Side-chain edits in a minibinder against a PhzF family protein

The starting design is a 64-residue minibinder that lies along an exposed strand of its target, a PhzF family phenazine biosynthesis protein from Bacteroidota. All structures and outcomes here come from computational prediction, not from an assay.

Target sequence: MYTLDFPPRMPEACEAPEKLLPSLGVSAAVEVLRSRDYVVVLPNEEAVRNVEPDFNLMKELDAIGVIITAKGHEADVVSRCFYPGLGIQEDPVTGSAHCNVVPYWSEKLGKTKLFCRQLSLRGGDLQCELAGDRVLMSGKCVLFLQGEITV

Starting binder sequence: MIKLRVTLFKDEDGIIIMVQPLDPDNPNNPDEDDDILVFGVDTNDLDIVFKLIKKIAEYYIEKQ

Computed backbone of the complex, before any changes:
């Protein structure tokens, strides 16, 4: 078990760009928000699970990532994350997306500790906490390599 | 010039890649105002992992 510590990136409500909802194959969202990435709140876990993204259309957006999210059945929060411009169509465990979804759902659910589940084909579970001005994420992994690059 | 801290974690399904831009005035701390990126890949193939690290680094270079 390893715990990572990140800044919160509370997303702000925004107008959905013309291509956002079509790239997700949905006609409406509960809420559309943005920080670095778009955050699209859907009505339920089934809606998140059933999205079939159009990655070519999604690449035309002005953000590198699109996060879709809802309240979960077993988990507090479910999400899927797409970064087609980086060659990662759907990412199975997007730690950095939780900088957005944890502050958002902490406020909506009135909880600071959240069990989060990513609904990719592989799936991924994260224990998350909004702790003051930090987002903490815990998962089953071990440090493999750490280094610095200068470019 | 940009300094990036790259951290790789191994889980049961593959490798998790974390890239954090470093504050040039505090080189041992991530820059709290920059976007941190964390992705998983369902492989232990290091050629694939390092190619993705390269793409992530290019994102930070272009953002400069």
């Amino acid at each position: 078990m390893y715990t990572l510590d990140f800044p919160p990136r509370m997303p702000e409500a925004c107008e959905a760009p013309e291509k956002l909802l079509p790239s997700l194959g949905v006609s409406a969202a509960v809420e559309v928000l943005r920080s670095r990435d778009y955050v699209v709140v859907l009505p339920n876990e089934e809606a998140v699970r059933n999205v079939e993204p159009d990655f070519n259309l999604m690449k035309e957006l002005d953000a590198i990532g699109v996060i879709i999210t809802a309240k979960g059945h077993e988990a507090d929060v479910v999400s899927r994350c797409f970064y087609p411009g980086l060659g990662i169509q759907e990412d199975p465990v997007t730690g950095s997306a939780h900088c957005n979804v944890v502050p958002y759902w902490s406020e909506k659910l009135g909880k600071t500790k959240l069990f989060c589940r990513q609904l990719s084909l592989r799936g991924g579970d994260l224990q998350c906490e909004l702790a003051g001005d930090r987002v903490l994420m815990s998962g089953k992994c071990v440090l493999f390599l750490q280094g610095e690059i200068t470019v | 010039m940009i300094k990036l801290r790259v951290t790789l974690f191994k889980d049961e399904d593959g490798i998790i890649i974390m890239v954090q831009p470093l504050d040039p005035d505090n080189p041992n701390n991530p820059d709290e105002d920059d976007d941190i990126l964390v992705f998983g890949v369902d492989t232990n193939d290091l050629d694939i992992v390092f190619k993705l690290i390269k793409k992530i680094a290019e994102y930070y270079i272009e953002k400069q």

The binder's first strand pairs through backbone hydrogen bonds with target Val142 to Val151. Its third strand and the preceding loop lie against target Phe6, Arg36, Gly95 and Ser96, and its helix reaches target Ile64 and Ile88. Each mutant is compared with the parent, the best design so far. Residues belong to the binder unless marked as the target's.

1. Phe9Leu+Asp35Glu. Phe9 sits in the first strand against target Tyr2, Leu4 and Cys141 to Leu143, while the loop residue Asp35 grazes target Arg9 and Arg36. The pair is predicted to be affinity-neutral. Leu9 keeps most of the ring's contacts, and Glu35 rests against both arginines. The hydrophobic pocket around position 9 apparently does not require an aromatic residue.

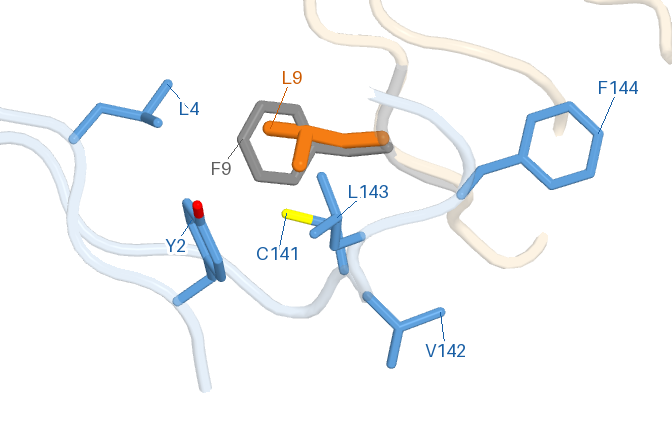
Phe9Leu among target Tyr2, Leu4 and Cys141 to Phe144, with the old side chain gray, the new one orange and target residues blue. Throughout, dashed lines are the polar contacts of just the one model drawn; a bond that most other predictions lack is treated as absent in the text.

2. Phe39Arg+Lys55Phe. Phe39, in the third strand, lies against target Tyr83, Leu86, Ile88 and Asp91; the helical Lys55 brushes target Leu86 and Gly87. The modelled grip is no tighter or looser than before. Arg39 forms a salt bridge with target Asp91 and hydrogen bonds to nearby backbone, while Phe55 settles on target Leu86 and Gly87. These gains may offset the lost ring.

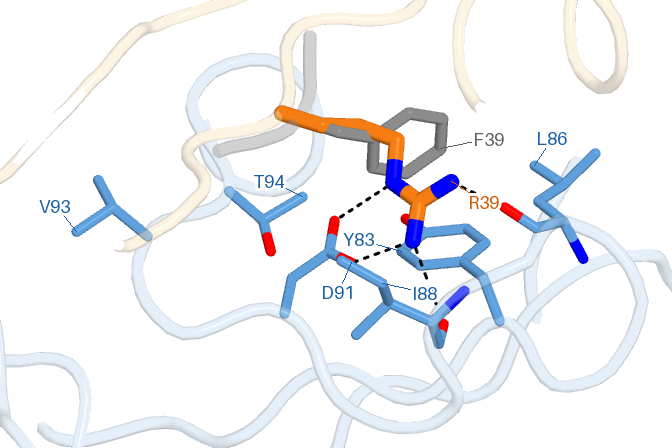
Phe39Arg beside target Tyr83, Leu86, Ile88 and Asp91.

3. Lys3Val+Asp33Trp. Lys3, in the first strand, forms a salt bridge with target Glu148, and the loop residue Asp33 hardly reaches target Arg9. Predicted affinity is neither gained nor lost. Val3 leans on the glutamate, and Trp33 only skims target Pro7, suggesting that the salt bridge is dispensable and the indole adds little.

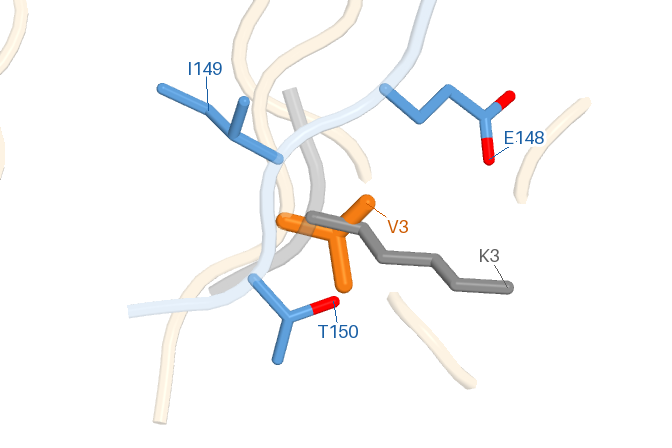
Lys3Val beside target Glu148, Ile149 and Thr150.

4. Val6Ser+Phe9Trp. Val6 pairs with the backbone of target Gly147 and rests on target Ile149, while Phe9 occupies its pocket. Together the edits are a predicted setback for binding. Ser6 keeps the backbone bond but loses the isoleucine, and Trp9 touches the same residues as before. A hydroxyl in nonpolar surroundings or an oversized ring could be responsible.

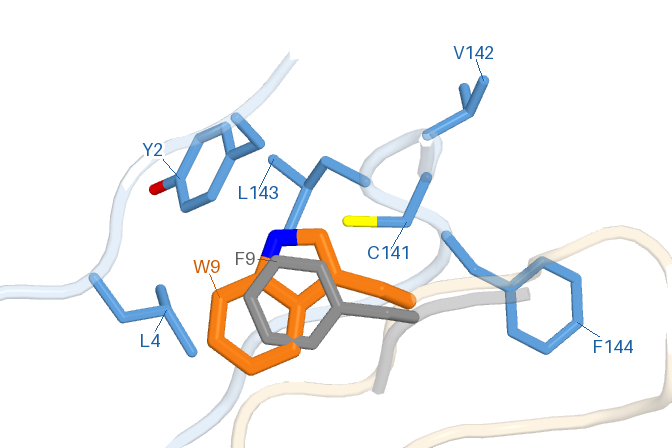
Phe9Trp among target Tyr2, Leu4 and Cys141 to Phe144.

5. Val38Met+Ala57Asn. Val38, in the third strand, contacts target Phe6, Gly95 and Ser96; the helical Ala57 is at the fringe of target Ile149. Computed binding is essentially unchanged. Met38 extends to target Leu4 and adds a backbone bond with target Gly95, while Asn57 stays peripheral. The extra contacts bring no evident benefit.

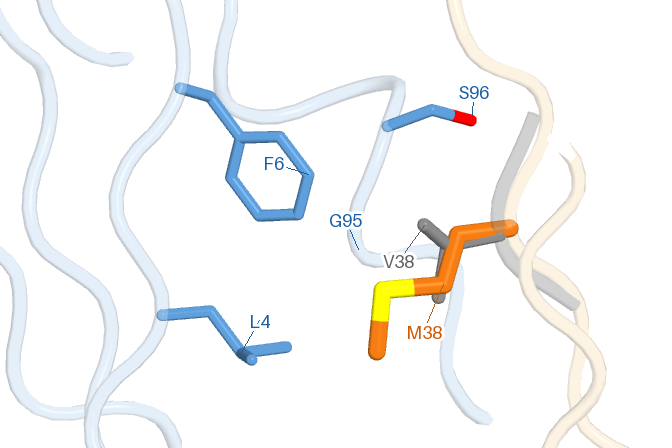
Val38Met against target Leu4, Phe6, Gly95 and Ser96.

6. Lys10Leu+Asp11Glu. Near the end of the first strand, Lys10 pairs with the backbone of target Val142, and Asp11 touches target Cys141 and forms a salt bridge with target Arg122. The mutant is affinity-neutral in the model. Leu10 adds packing on target Val142 and Phe144, and Glu11 keeps the bridge, although Asp13 loses its own to that arginine. The changes may cancel.

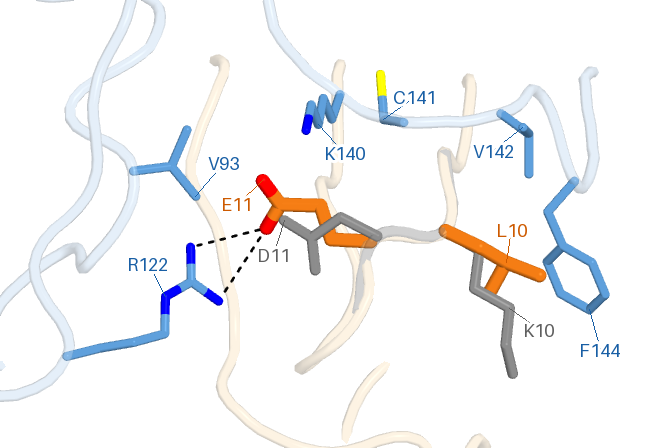
Lys10Leu+Asp11Glu near target Arg122, Cys141, Val142 and Phe144.

7. Asp35Ser+Val38Ala. Asp35 is barely within reach of target Arg9 and Arg36, and Val38 lies on target Phe6, Gly95 and Ser96. The predicted grip stays about the same. Ser35 meets target Arg36, while Ala38 retains most of the packing and gains a backbone bond with target Gly95. Position 38 seems to depend little on side-chain bulk.

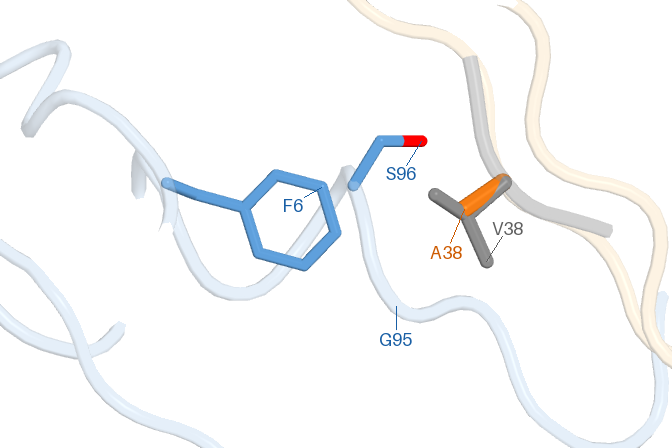
Val38Ala against target Phe6, Gly95 and Ser96.

8. Leu4Pro+Tyr59Gln. Leu4, in the first strand, both packs against target Ile149 and pairs with its backbone; the helical Tyr59 rests on target Ile64. Predicted affinity falls steeply, and the binder can no longer be placed reliably. Proline lacks an amide hydrogen and distorts strands, so broken pairing is the likely cause, though losing the tyrosine may contribute.

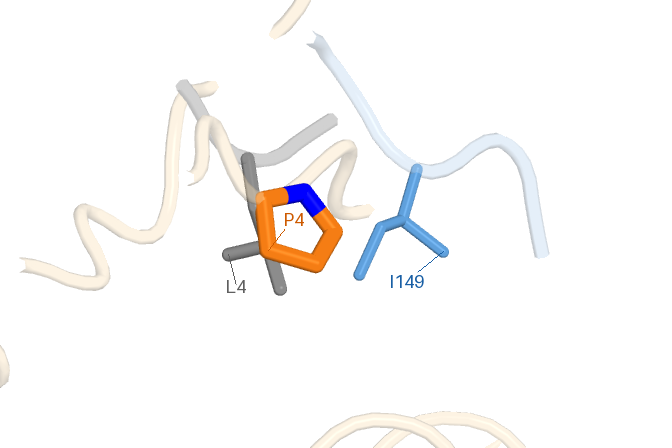
Leu4Pro beside target Ile149.

9. Arg5Leu+Phe9Leu. Arg5, in the first strand, lies on target Gln146 and forms a salt bridge with target Glu148, while Phe9 fills its pocket. The combination is expected to be neutral for binding. Leu5 keeps only the glutamine contact, and Leu9 reaches all of the ring's partners. Again, a bridge to target Glu148 appears expendable.

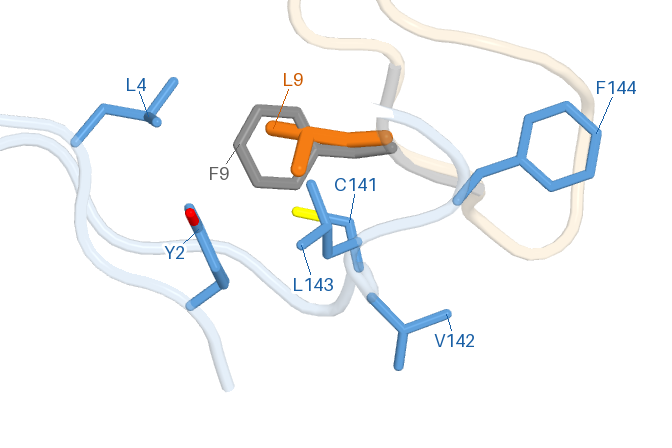
Phe9Leu among target Tyr2, Leu4 and Cys141 to Phe144.

10. Asp35Glu+Ile36Pro. In the loop before the third strand, Asp35 skirts target Arg9 and Arg36, while Ile36 touches target Phe6 and hydrogen-bonds through its backbone to target Arg36. Modelled binding is much as before. Pro36 preserves both interactions and reaches target Cys99. Glu35 hydrogen-bonds to target Ser35 and Arg36 but approaches target Asp37, whose like charge may cancel any gain.

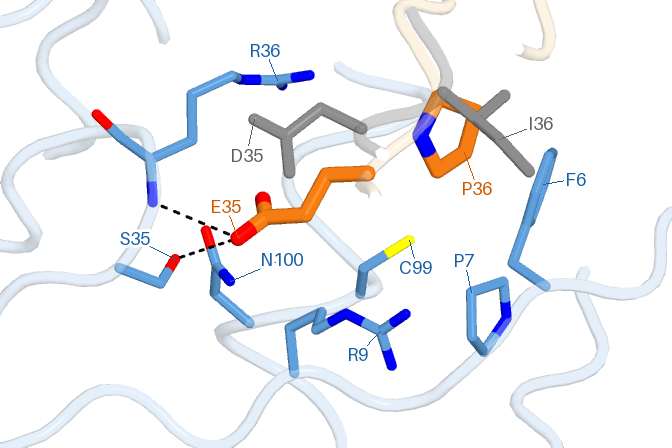
Asp35Glu+Ile36Pro near target Phe6, Arg9, Ser35, Arg36 and Cys99.

11. Val6Ala+Asp13Glu. Val6 rests on target Ile149, and Asp13, in the loop after the first strand, forms a salt bridge with target Arg122. The prediction is an affinity-neutral change. Ala6 loses the isoleucine contact, and Glu13 touches the arginine without a bridge. Lost packing at position 6 therefore seems insufficient to explain mutant 4.

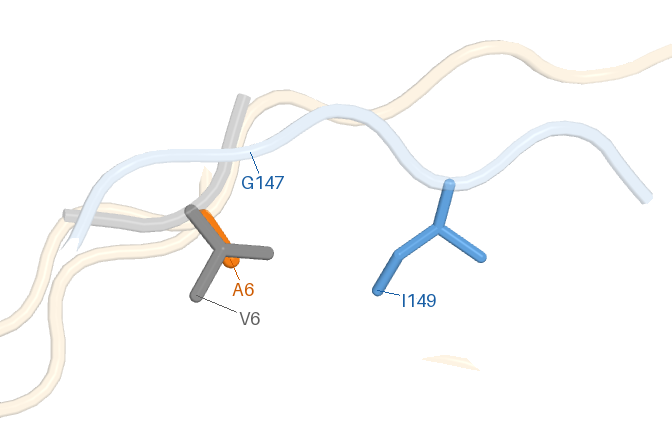
Val6Ala beside target Gly147 and Ile149.

12. Ile36Pro+Val38Ala. Both original residues contact target Phe6, with Ile36 also bonding to target Arg36 and Val38 lying over target Gly95 and Ser96. The predicted grip is tighter than before, and this mutant becomes the parent. Pro36 adds target Pro7, Ala38 gains a backbone bond with target Gly95, and Asp35 now forms a salt bridge with target Arg9. A stiffer loop and a smaller side chain may seat this segment more closely. Each edit was previously neutral alongside a replacement of Asp35, so the gain may need both, or the aspartate.

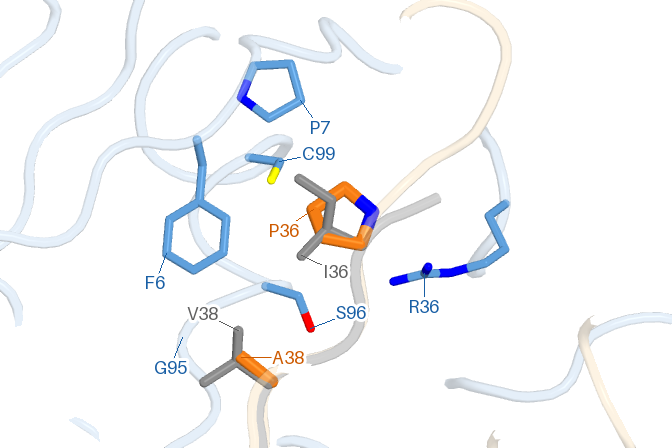
Ile36Pro+Val38Ala against target Phe6, Pro7, Arg36, Gly95 and Ser96.

13. Phe9Leu+Asp13Tyr. Phe9 still occupies its pocket, whereas Asp13 has no stable target contact in this parent. Predicted affinity is gained, and both edits are carried forward into the new parent. Leu9 keeps the pocket contacts, Tyr13 lies against target Arg122, and Ala38 and Val41 gain hydrogen bonds to the target. Aromatic rings interact favorably with arginine, and Phe9Leu appeared in neutral mutants earlier, so Tyr13 is the likelier contributor, although it is not tested alone.

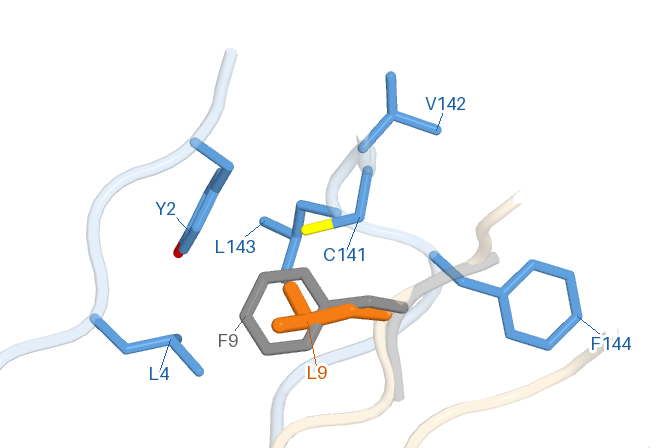
Phe9Leu among target Tyr2, Leu4 and Cys141 to Phe144.

14. Leu4Val+Asp11Arg. In this parent, Leu4 pairs with the backbone of target Ile149, and Asp11 touches target Cys141. The model makes this a setback for binding. Val4 maintains the pairing, but Arg11 only brushes target Val93, Gly123, Lys140 and Cys141, and Leu9 loses target Val142. A positive charge near target Lys140 and Arg122 is plausibly unfavorable.

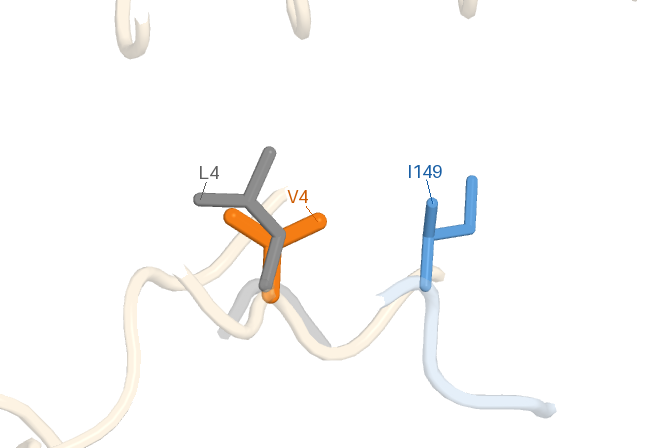
Leu4Val beside target Ile149.

15. Asp11Arg+Asp35Glu. Asp11 lies on target Cys141, and Asp35 holds its salt bridge with target Arg9. Computed binding is reduced. Arg11 shifts to target Val93, while Glu35 gains hydrogen bonds but loses the bridge and nears target Asp37. Backbone bonds from Ala38 to target Gly95 and from Gly40 to target Val93 also disappear. Either edit could be unsettling this segment.

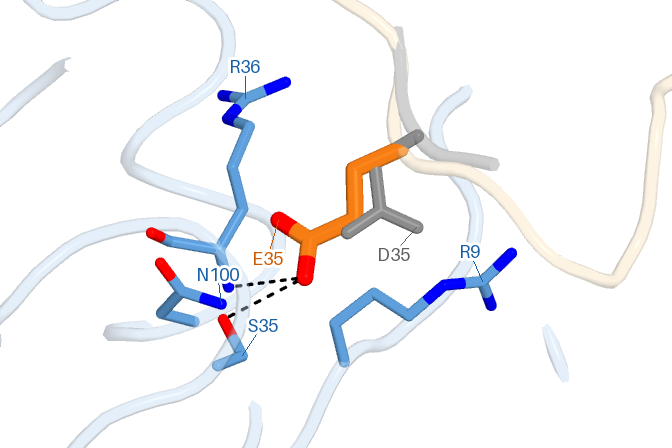
Asp35Glu near target Arg9, Ser35, Arg36 and Asn100.

16. Asp11Arg+Leu52Phe. Asp11 contacts target Cys141, and the helical Leu52 rests on target Ile88. The pair is predicted to be affinity-reducing. Phe52 keeps that contact and adds target Gly87, while Arg11 again trades the cysteine for target Val93. Arg11 has now fared poorly with three different partners, making it the probable cause.

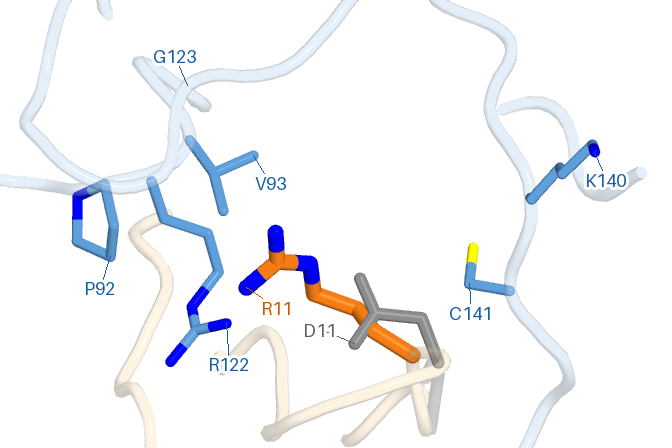
Asp11Arg near target Val93, Arg122, Lys140 and Cys141.

17. Leu4Val+Ile61Lys. Leu4 is paired with target Ile149, and Ile61, late in the helix, touches target Val151. The expected grip is neither tighter nor looser. Val4, a good strand former, keeps the pairing and packs on the isoleucine, while Lys61 still reaches the valine. This tolerance further implicates Arg11 in mutant 14.

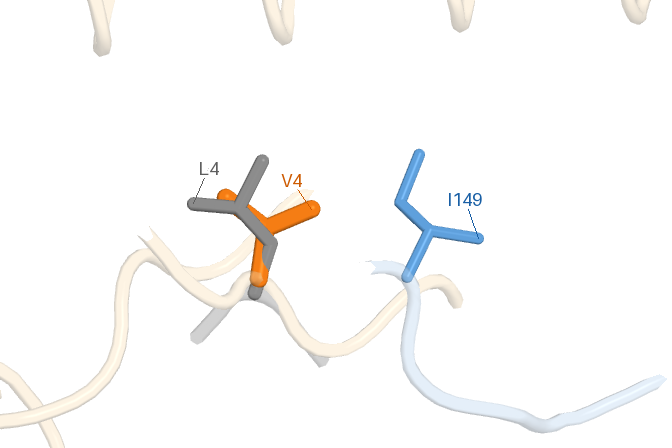
Leu4Val beside target Ile149.

18. Leu8Ala+Pro36Val. Leu8, in the first strand, packs against and pairs with target Phe144 and Leu145; Pro36 lies on target Phe6 and Pro7. Affinity is lost in the prediction. Ala8 keeps the backbone bonds but gives up packing on target Leu145. Val36 retains the proline's contacts, although neighboring loop contacts shift. Reduced hydrophobic burial, a more flexible loop, or both may explain the loss.

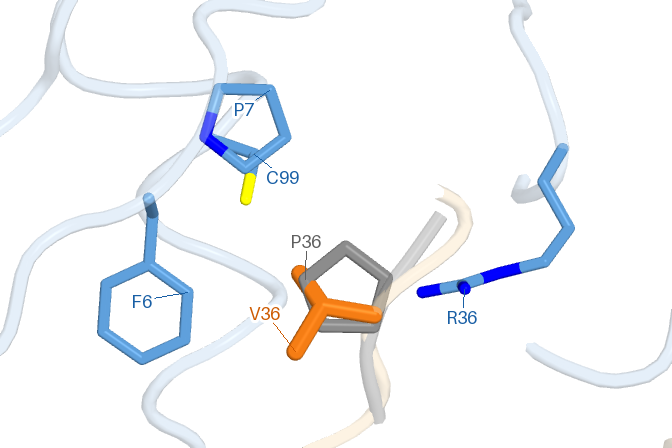
Pro36Val near target Phe6, Pro7, Arg36 and Cys99.

19. Ile2Leu+Asp11Ile. At opposite ends of the first strand, Ile2 pairs with target Val151 and Asp11 touches target Cys141. The edits are a predicted setback for binding. Both new residues keep these contacts, which leaves the result largely unexplained, although Lys3, Leu9 and Ala38 each lose an interaction. Removing an acid from basic surroundings would fit the other results at position 11, but Leu2 cannot be excluded.

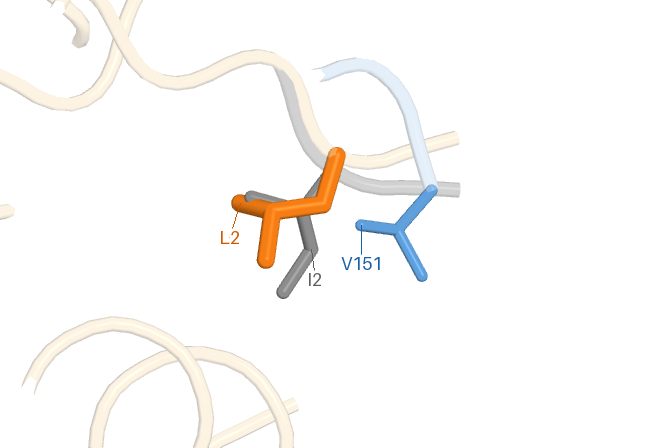
Ile2Leu beside target Val151.

The best design overall is mutant 13, which carries Phe9Leu+Asp13Tyr+Ile36Pro+Val38Ala. Its interface is modelled with confidence, and its predicted binding is far better than that of the starting design.

Final binder sequence: MIKLRVTLLKDEYGIIIMVQPLDPDNPNNPDEDDDPLAFGVDTNDLDIVFKLIKKIAEYYIEKQ

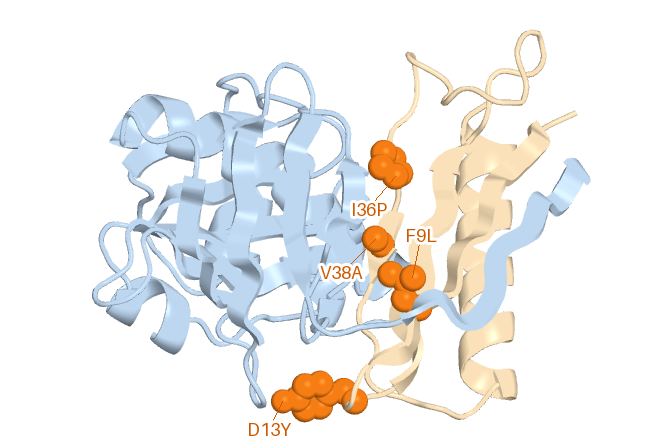
The final complex, with the target pale blue, the binder pale orange and side chains that differ from the start shown as orange spheres.

The predictions favor a binder with an unbroken strand along target Val142 to Val151. Within it, position 4 accepts leucine or valine, position 8 seems best kept as a leucine against target Phe144 and Leu145, and position 9 suits leucine or phenylalanine. The individual salt bridges to target Glu148 appear optional. Near target Arg122, the favored arrangement is an acid at position 11 and tyrosine at 13.

At the second contact region, the predictions favor Pro36 and Ala38 together over target Phe6, Gly95 and Ser96, with Asp35 facing target Arg9. Phe39 and Leu52 cover the hydrophobic patch around target Ile88, though both have been replaced in neutral mutants. The clearest features to avoid are proline within the paired strand and arginine at position 11. Serine at 6, tryptophan at 9, alanine at 8, valine at 36, leucine at 2 and isoleucine at 11 are also suspect, but each appears only in a pair whose effects cannot be separated.